Reading a helical binder's interface on Wolbachia GroES, one swap at a time

The target is the co-chaperonin GroES from the Wolbachia of Brugia malayi, a small protein that partners the chaperonin GroEL in protein folding. The binder is a 91-residue helical miniprotein. Every structure and every binding effect below was computed; none was measured.

Target sequence: MSSISLSVLDDSVLIKPINEEKQGGIVLPSSAEKKPTKGEVIAIGEGSRNSSGERIALTVKAGDKVFYRQWAGTEIEHGSEKLIVMKESDILAIIK

Starting binder sequence: SGRPLRAFARDFARRQEGDLAERFADAMMDVHREVRRRLGGSRDVERLHQLYMQGAYRVLKRYIRDQRRIDRIMDDMQPAMMEFLERMAAQ

The predicted pose of the binder on its target:
Amino acid sequence: MSSISLSVLDDSVLIKPINEEKQGGIVLPSSAEKKPTKGEVIAIGEGSRNSSGERIALTVKAGDKVFYRQWAGTEIEHGSEKLIVMKESDILAIIK
Amino acid sequence: SGRPLRAFARDFARRQEGDLAERFADAMMDVHREVRRRLGGSRDVERLHQLYMQGAYRVLKRYIRDQRRIDRIMDDMQPAMMEFLERMAAQ
């Protein structure tokens, strides 16, 4: 059964957190105070509506790697995966 | 029960944003119920801290528009929430 198809609403973004153990093997000096949280964008919403009722497309796209604000979002479990739903405004950067 | 958490949330909010105290405390009871649903009676303080902090952030975003104020509150709450959760785990 496929229960893995998720849609997120409005300006929400579905994130799969990336385990930074592999990055933790790299000595990152001076960044210990505030580790950014990293994840992969799995799905995006249709965009919030403007005053005319039209959707404003999100900037991030599915497949993007991003840094996001440490406490952002709500964790959900879908199938065997732990995912996070957050607002796009809590995404700080797209990793090219 | 969530009475100790509600009291913590109210008292914390009163010190930071006094006019939010009861609203924040009430909203944090929804967070508490969700944490209980996910983790039950778990004593994993690090995991509890993560979930309660995420919940607190969502609640503050509801009532505060200024992200800098939210960030300052979250910075103050981080050690206070950890200390609270450690105390509850020791009881």

The site on the target mixes several kinds of chemistry. A loop offers Arg69, Trp71, Ala72 and Gly73; the neighbouring strands offer Thr74, Glu75, Ile76, Glu77, Lys82 and Ile84; a helix adds Asp90. In the starting model, the binder's helix 3 does most of the work. His49, Gln50, Met53, Gln54 and Tyr57 gather around the target's Trp71, Arg47 pairs with Glu75, and Arg58 hydrogen-bonds to Thr74. Helix 4 adds Gln67 and Asp71 at Arg69, plus Met74 and Gln78 at Trp71. Arg38, on helix 2, reaches the backbone of Glu75. Each step below tries a swap on the incumbent, the best design so far.

Step 1 makes two swaps in the starting design, M53H/Q67M. The binder's Met53 lies against the target's Trp71, and Gln67 lies against Arg69. How would you classify the effect on interface affinity: enhancing, neutral or detrimental?

Result: Detrimental, by a large predicted margin, so the starting design remains the incumbent. The model no longer settles on a clear placement for either new side chain. Histidine is more polar than methionine, and methionine cannot hydrogen-bond as glutamine can, so either swap could be at fault; the pair doesn't say which.

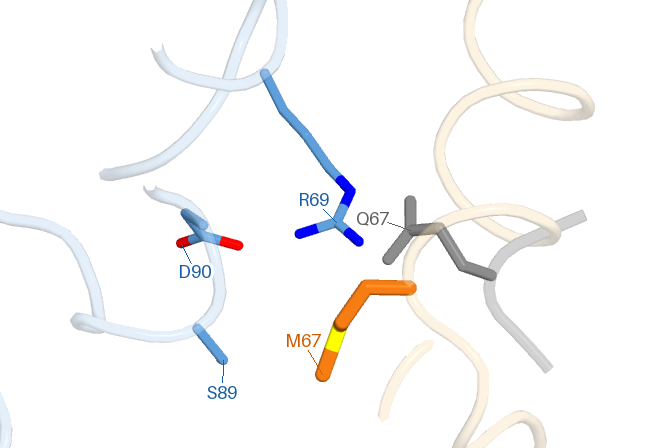
Close-up of Q67M, with the old side chain in gray, the new one in orange and the target's Arg69, Ser89 and Asp90 in blue. Here and below, any dashes link polar atoms that lie close in one sampled model; some don't hold up in repeat predictions, and the text doesn't count them.

Step 2 tries Q78D on helix 4, where the binder's Gln78 rests against the target's Trp71. Suppose someone made this swap. Would it be an upgrade for binding?

Result: No, more of a wash; predicted binding is about the same, and the incumbent stays. Asp78 sits only at the edge of reach of Gln70 and Trp71. The shorter side chain gives up contact at little predicted cost, which suggests that Gln78 was adding little.

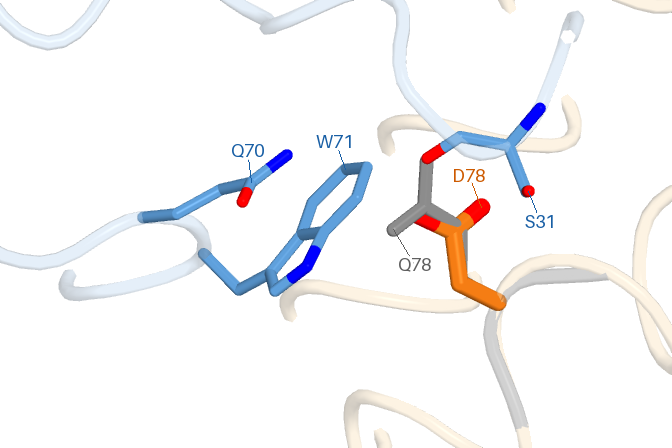
Close-up of Q78D, with the old binder laid onto the new pose and the target's Ser31, Gln70 and Trp71 drawn.

Step 3 tries K61Q, near the end of helix 3, where the binder's Lys61 only just reaches the target's Asp90. Would the variant bind more tightly or more loosely than the incumbent?

Result: Neither; it is predicted to bind about as well, and the swap is not carried forward. Gln61 now hydrogen-bonds to Asp90. Perhaps that gain is offset by losing a positive charge near an acidic residue.

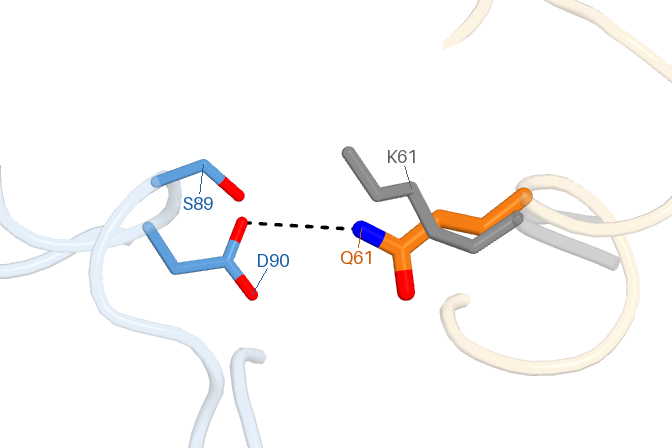
Close-up of K61Q, with the target's Ser89 and Asp90 drawn.

Step 4 tries R38Y on helix 2. The binder's Arg38 hydrogen-bonds to the backbone of the target's Glu75. If the budget covers only variants that improve binding, does this one qualify?

Result: It qualifies; predicted binding goes up, and R38Y joins the incumbent. Tyr38 hydrogen-bonds to Glu75 itself and lies against both Glu75 and Glu77, while Gln54 loses its contact with Glu75. A likely reason is that tyrosine combines a broad ring with a hydroxyl, so it can cover the strand and still hydrogen-bond.

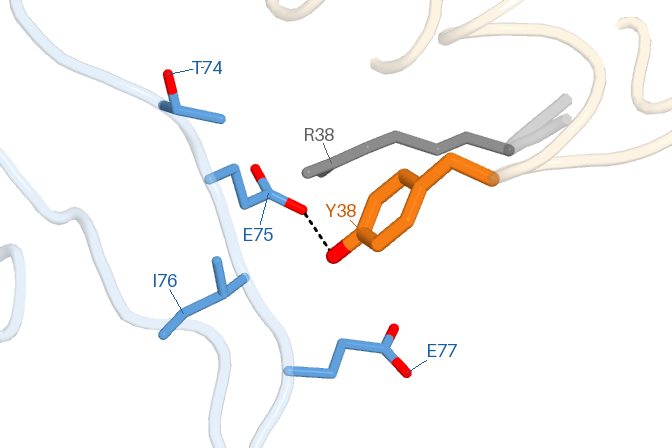
Close-up of R38Y, with the target's Thr74, Glu75, Ile76 and Glu77 drawn.

Step 5 returns to that position with Y38M. The binder's Tyr38 now holds the hydrogen bond to Glu75 and the contacts with Glu75 and Glu77. Does the variant retain less affinity than the incumbent?

Result: Yes, it is predicted to retain less, so Tyr38 stays. Met38 only grazes Glu75, although Gln54 regains contact there. Methionine has neither the ring nor the hydroxyl, which probably explains the loss beside two acidic residues.

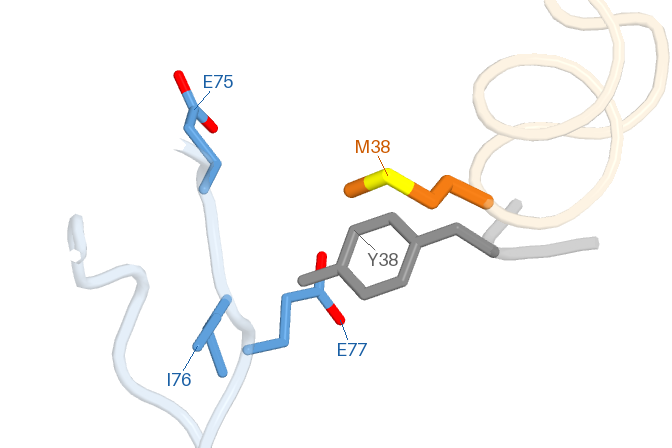
Close-up of Y38M, with the target's Glu75, Ile76 and Glu77 drawn.

Step 6 pairs two swaps, Q54H/D75S. The binder's Gln54, on helix 3, lies against the target's Trp71; Asp75, on helix 4, has no steady contact with the target. Enhancing, neutral or detrimental?

Result: Detrimental, and the predicted drop is large; the incumbent is unchanged. Yet His54 appears well connected, with hydrogen bonds to the backbone of Trp71, Ala72 and Gly73 and contact with Trp71 and Glu75. Meanwhile Tyr38 loses its hydrogen bond and its contact with Glu75. That loss may contribute, but the contacts don't fully explain the fall, and the two swaps can't be separated.

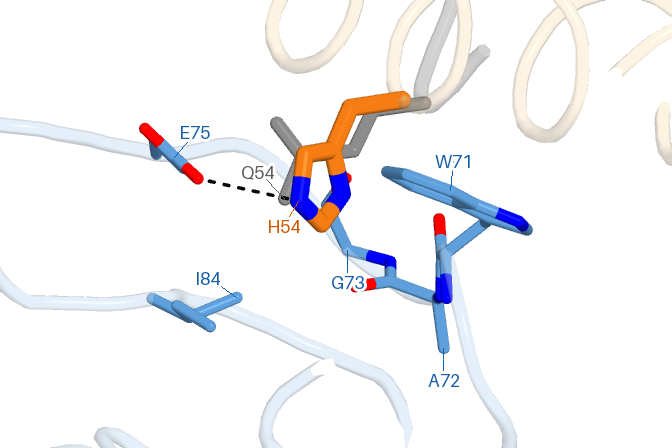
Close-up of Q54H, with the target's Trp71, Ala72, Gly73, Glu75 and Ile84 drawn.

Step 7 tries Q50Y on helix 3, where the binder's Gln50 lies against the target's Trp71. Would this be an upgrade?

Result: Yes, a predicted upgrade, and Q50Y joins R38Y in the incumbent. Tyr50 keeps the contact with Trp71. Nearby, Gln54 gains hydrogen bonds to the backbone of Ala72 and Glu75, and Arg58 comes to rest against Thr74. An aromatic ring is a natural partner for tryptophan, so a better match there is the likely reason.

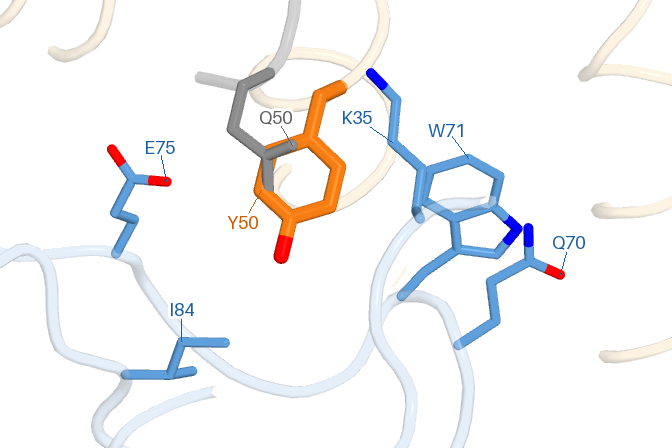
Close-up of Q50Y, with the target's Lys35, Gln70, Trp71, Glu75 and Ile84 drawn.

Step 8 changes two residues away from the interface, D19E/G41E. The binder's Asp19 is on helix 2 and Gly41 in a loop, and neither steadily touches the target. Would the pair bind more tightly or more loosely than the incumbent?

Result: More loosely, according to the prediction, and neither swap is kept. Glu19 and Glu41 also make no steady contact, though Tyr57 loses its packing against the target's Asp90. The contacts offer no clear reason, and the two swaps weren't tested apart.

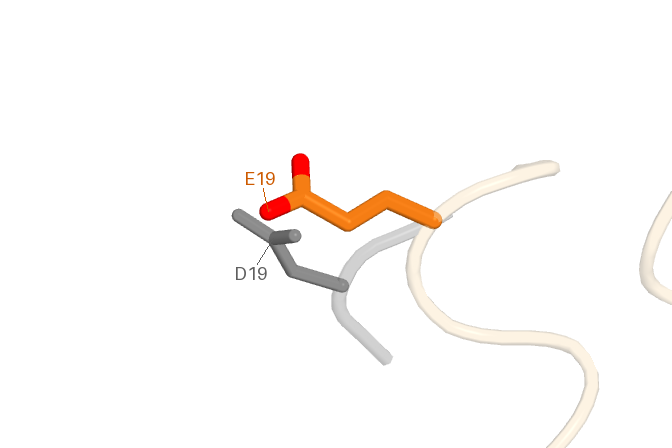
Close-up of D19E, with no target residue close enough to be drawn.

Step 9 tries L51E on helix 3. In the incumbent, the binder's Leu51 lies against the target's Glu75. Does this swap qualify for a budget reserved for improvements?

Result: It doesn't; predicted binding goes down sharply, and Leu51 stays. Glu51 places a negative charge near Glu75, which is also negative. Tyr38 loses its hydrogen bond and contact with Glu75, and Arg58 loses a hydrogen bond to the backbone of Gly73. Repulsion between like charges is the probable cause.

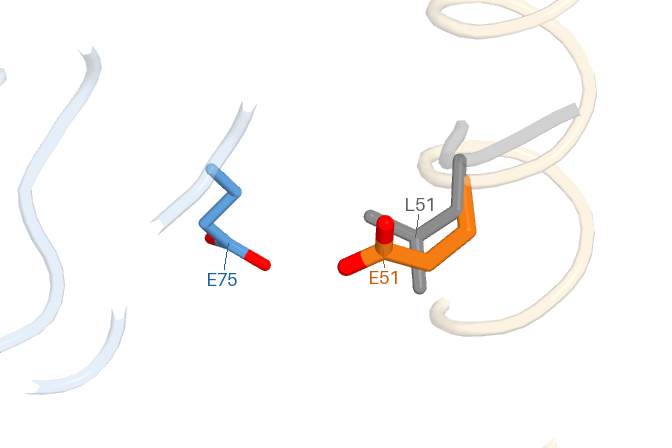
Close-up of L51E, with the target's Glu75 drawn.

Step 10 tries R58V, further along helix 3. The binder's Arg58 hydrogen-bonds to Thr74 and to the backbone of Gly73, and also rests against Thr74. Does the variant retain less affinity than the incumbent?

Result: Yes, it is predicted to retain less, and Arg58 stays. Val58 scarcely meets Thr74, and Gln54 loses its hydrogen bond to the backbone of Ala72. Valine is short and cannot hydrogen-bond through its side chain, so it probably can't replace what arginine does here.

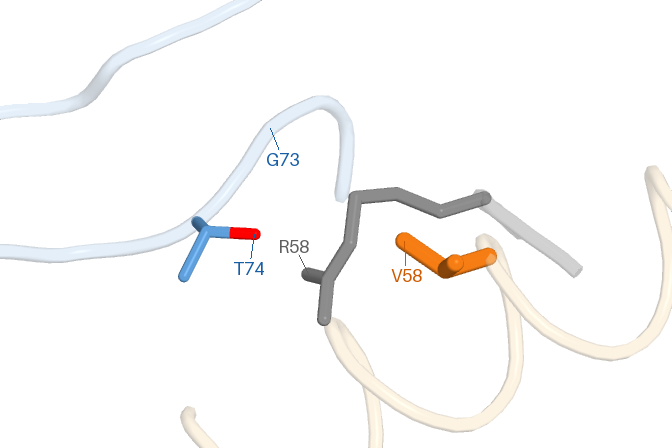
Close-up of R58V, with the target's Gly73 and Thr74 drawn.

Step 11 pairs R47A/L51D on helix 3. The binder's Arg47 forms a salt bridge with the target's Glu75, though it also sits near the like-charged Lys82. Leu51 lies against Glu75. Enhancing, neutral or detrimental?

Result: Detrimental, with another large predicted loss; both original residues remain. Ala47 has no steady contact, Asp51 sits near the like-charged Glu75, and Tyr38 loses its contacts with Glu75 and Glu77. The pair removes a positive charge and adds a negative one beside an acidic residue, a plausible reason for the fall. Step 9 already showed an acid at 51 faring badly alone, so the share due to R47A is unknown.

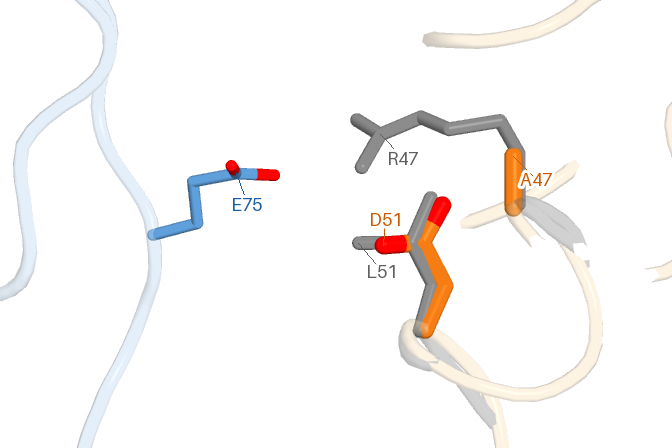
Close-up of R47A and L51D, with the old binder laid onto the new pose and the target's Glu75 drawn.

Step 12 tries M53L on helix 3, where the binder's Met53 lies against the target's Trp71. Would it be an upgrade?

Result: No, more of a wash; predicted binding is about the same, and Met53 stays. Leu53 keeps the contact with Trp71. The two side chains are both nonpolar and similar in size, which probably makes them interchangeable here.

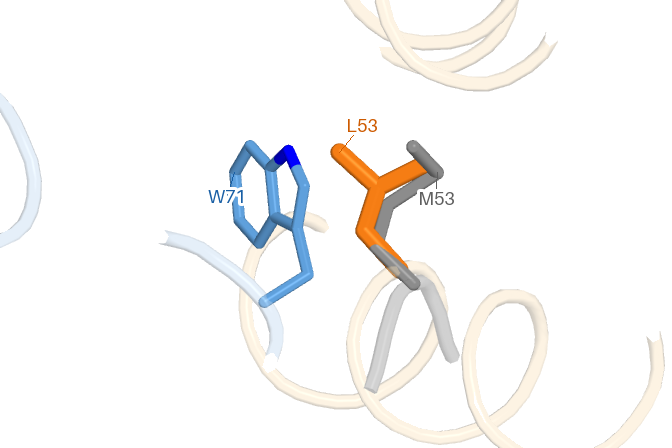
Close-up of M53L, with the target's Trp71 drawn.

Step 13 pairs R14E/Q78D. The binder's Arg14, on helix 1, has no steady contact with the target; Gln78, on helix 4, lies against Trp71. Would the double variant bind more tightly or more loosely than the incumbent?

Result: More tightly, by prediction, so both swaps join R38Y and Q50Y in the incumbent. Glu14 still touches nothing on the target, and Asp78 only brushes Trp71. The contacts don't explain the gain. Q78D alone was about neutral in the starting design, so R14E or the combination may matter, but R14E was never tested by itself.

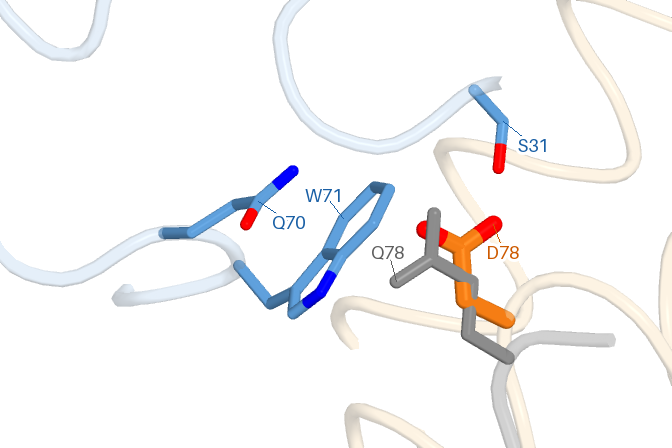
Close-up of Q78D, with the target's Ser31, Gln70 and Trp71 drawn.

Step 14 returns to position 58 with R58Y. The binder's Arg58 still holds its hydrogen bonds to Thr74 and the backbone of Gly73. Does this one qualify as an improvement?

Result: It doesn't; predicted binding goes down, and Arg58 stays. Tyr58 finds no steady contact with the target. Tyrosine can hydrogen-bond, but it lacks arginine's long, flexible, charged side chain, which seems to be what this spot uses.

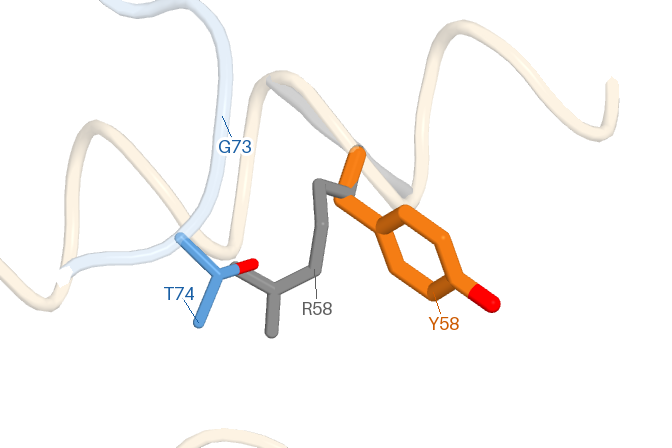
Close-up of R58Y, with the target's Gly73 and Thr74 drawn.

Step 15 tries Q67N on helix 4, where the binder's Gln67 lies against the target's Arg69. Does the variant retain less affinity than the incumbent?

Result: Yes, far less by prediction, and Gln67 stays. The model gives no dependable placement for Asn67. Asparagine carries the same amide on a shorter side chain, so reach is the likely issue, though so small a change leaves the size of the drop partly unexplained.

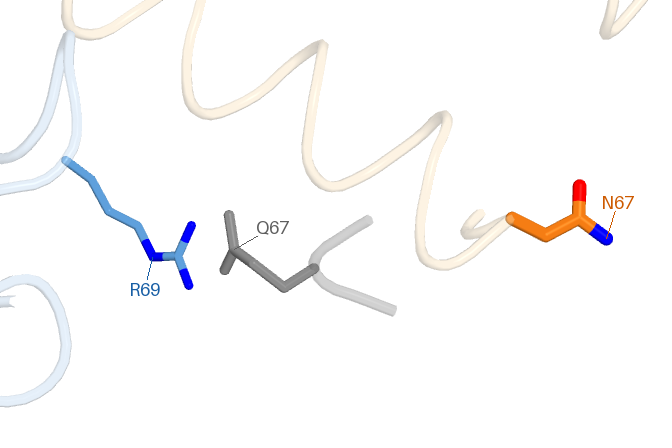
Close-up of Q67N, with the variant laid onto the earlier design's pose and the target's Arg69 drawn.

Step 16 pairs Y38R/Y50Q, restoring the starting residues at both positions. The binder's Tyr38 hydrogen-bonds to Glu75 and lies against Glu75, Ile76 and Glu77, while Tyr50 lies against Trp71. Enhancing, neutral or detrimental?

Result: Detrimental, with a large predicted loss, and both tyrosines stay. Arg38 only skims Glu75, while Gln50 still meets Trp71. Arg47 loses contact with Lys82, and Gln54 loses its hydrogen bond to the backbone of Ala72 and its contact with Thr74. Losing two aromatic rings at once is the likely reason, though the pair can't divide the cost between them.

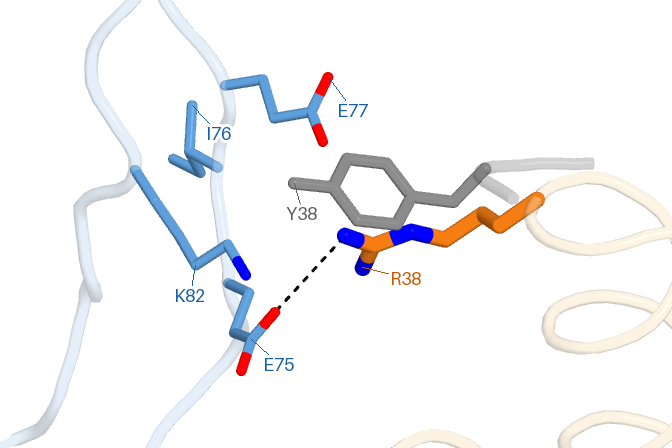
Close-up of Y38R, with the target's Glu75, Ile76, Glu77 and Lys82 drawn.

Step 17 tries Y50S alone, removing the ring that lies against the target's Trp71. Would that be an upgrade?

Result: No, a large predicted downgrade, so Tyr50 stays. Ser50 hardly reaches Trp71. Gln54 again loses its Ala72 backbone hydrogen bond and its contact with Thr74, while Tyr57 gains contact with Arg69. Serine is probably too small to cover the tryptophan.

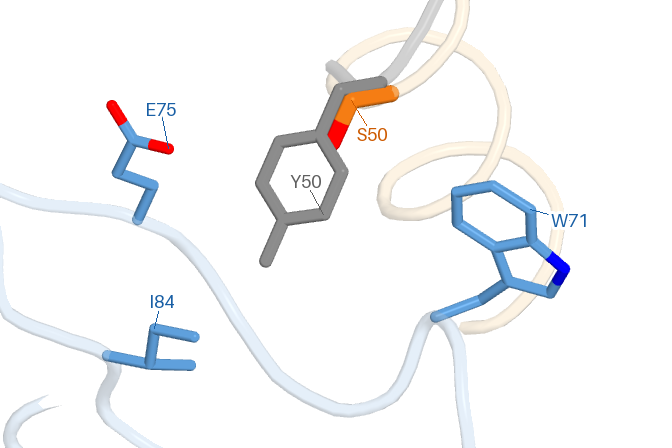
Close-up of Y50S, with the target's Trp71, Glu75 and Ile84 drawn.

Step 18 tries Y57W on helix 3. The binder's Tyr57 touches Trp71, Ala72 and Asp90, and hydrogen-bonds to Asp90. Would the variant bind more tightly or more loosely than the incumbent?

Result: More loosely, by prediction, and Tyr57 stays. Trp57 touches Arg69, Trp71 and Ala72 but loses Asp90 altogether. Elsewhere, the binder's Glu46 forms a salt bridge with the target's Lys35, and Tyr50 also touches Lys35. These gains evidently don't compensate; the lost hydrogen bond to Asp90 is a likely reason.

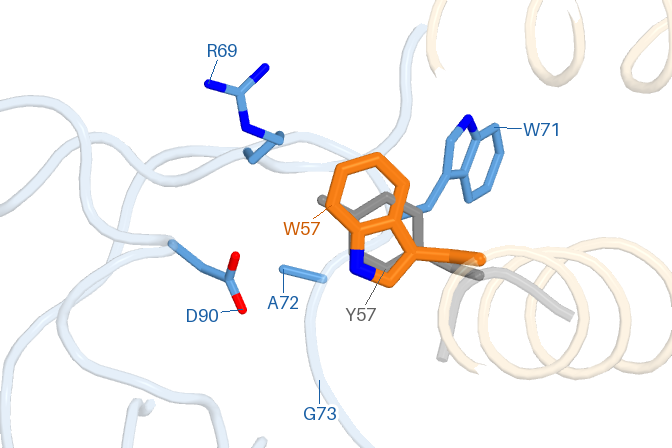
Close-up of Y57W, with the target's Arg69, Trp71, Ala72, Gly73 and Asp90 drawn.

The overall best is therefore the design from step 13, carrying R14E, R38Y, Q50Y and Q78D. It is predicted to bind far better than the starting design.

Final binder sequence: SGRPLRAFARDFAERQEGDLAERFADAMMDVHREVRRYLGGSRDVERLHYLYMQGAYRVLKRYIRDQRRIDRIMDDMDPAMMEFLERMAAQ

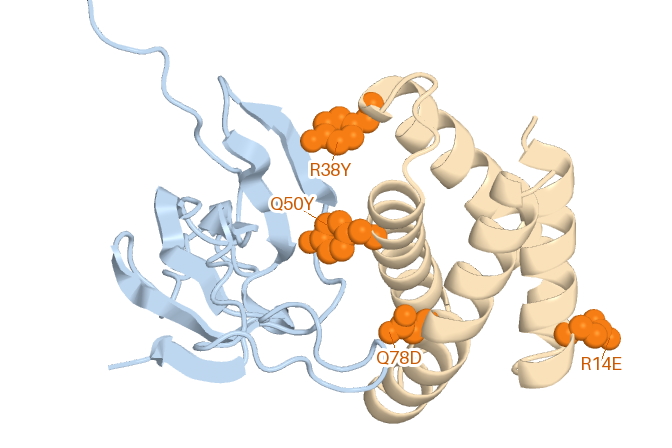
The whole final complex, with the target in pale blue, the binder in pale orange and the side chains that differ from the start as orange spheres.

What does this target want from a binder? Around its Trp71, the predictions favor an aromatic ring at position 50, where serine is far too little, and a nonpolar side chain at 53, where methionine and leucine serve equally. At 57 they favor tyrosine, which meets Trp71 and hydrogen-bonds to Asp90; the larger tryptophan loses that bond.

Along the strand with Glu75 and Glu77, they favor tyrosine at 38 over arginine or methionine. Leucine suits 51, and an acid there should be avoided. Arg47 pairs sensibly with Glu75, but its value was never isolated. Arginine at 58 reaches Gly73 and Thr74 in a way that neither valine nor tyrosine matches.

Gln67, beside Arg69, is best left alone: asparagine fares far worse, and methionine did too, though alongside M53H. Gln54 also merits caution, since histidine failed there in a pair despite plentiful contacts. Position 78 tolerates aspartate, and position 61 accepts lysine or glutamine. Finally, residues that never touch the target can still shift the prediction, as R14E/Q78D and D19E/G41E suggest, so such swaps are best tested singly before any is credited or blamed.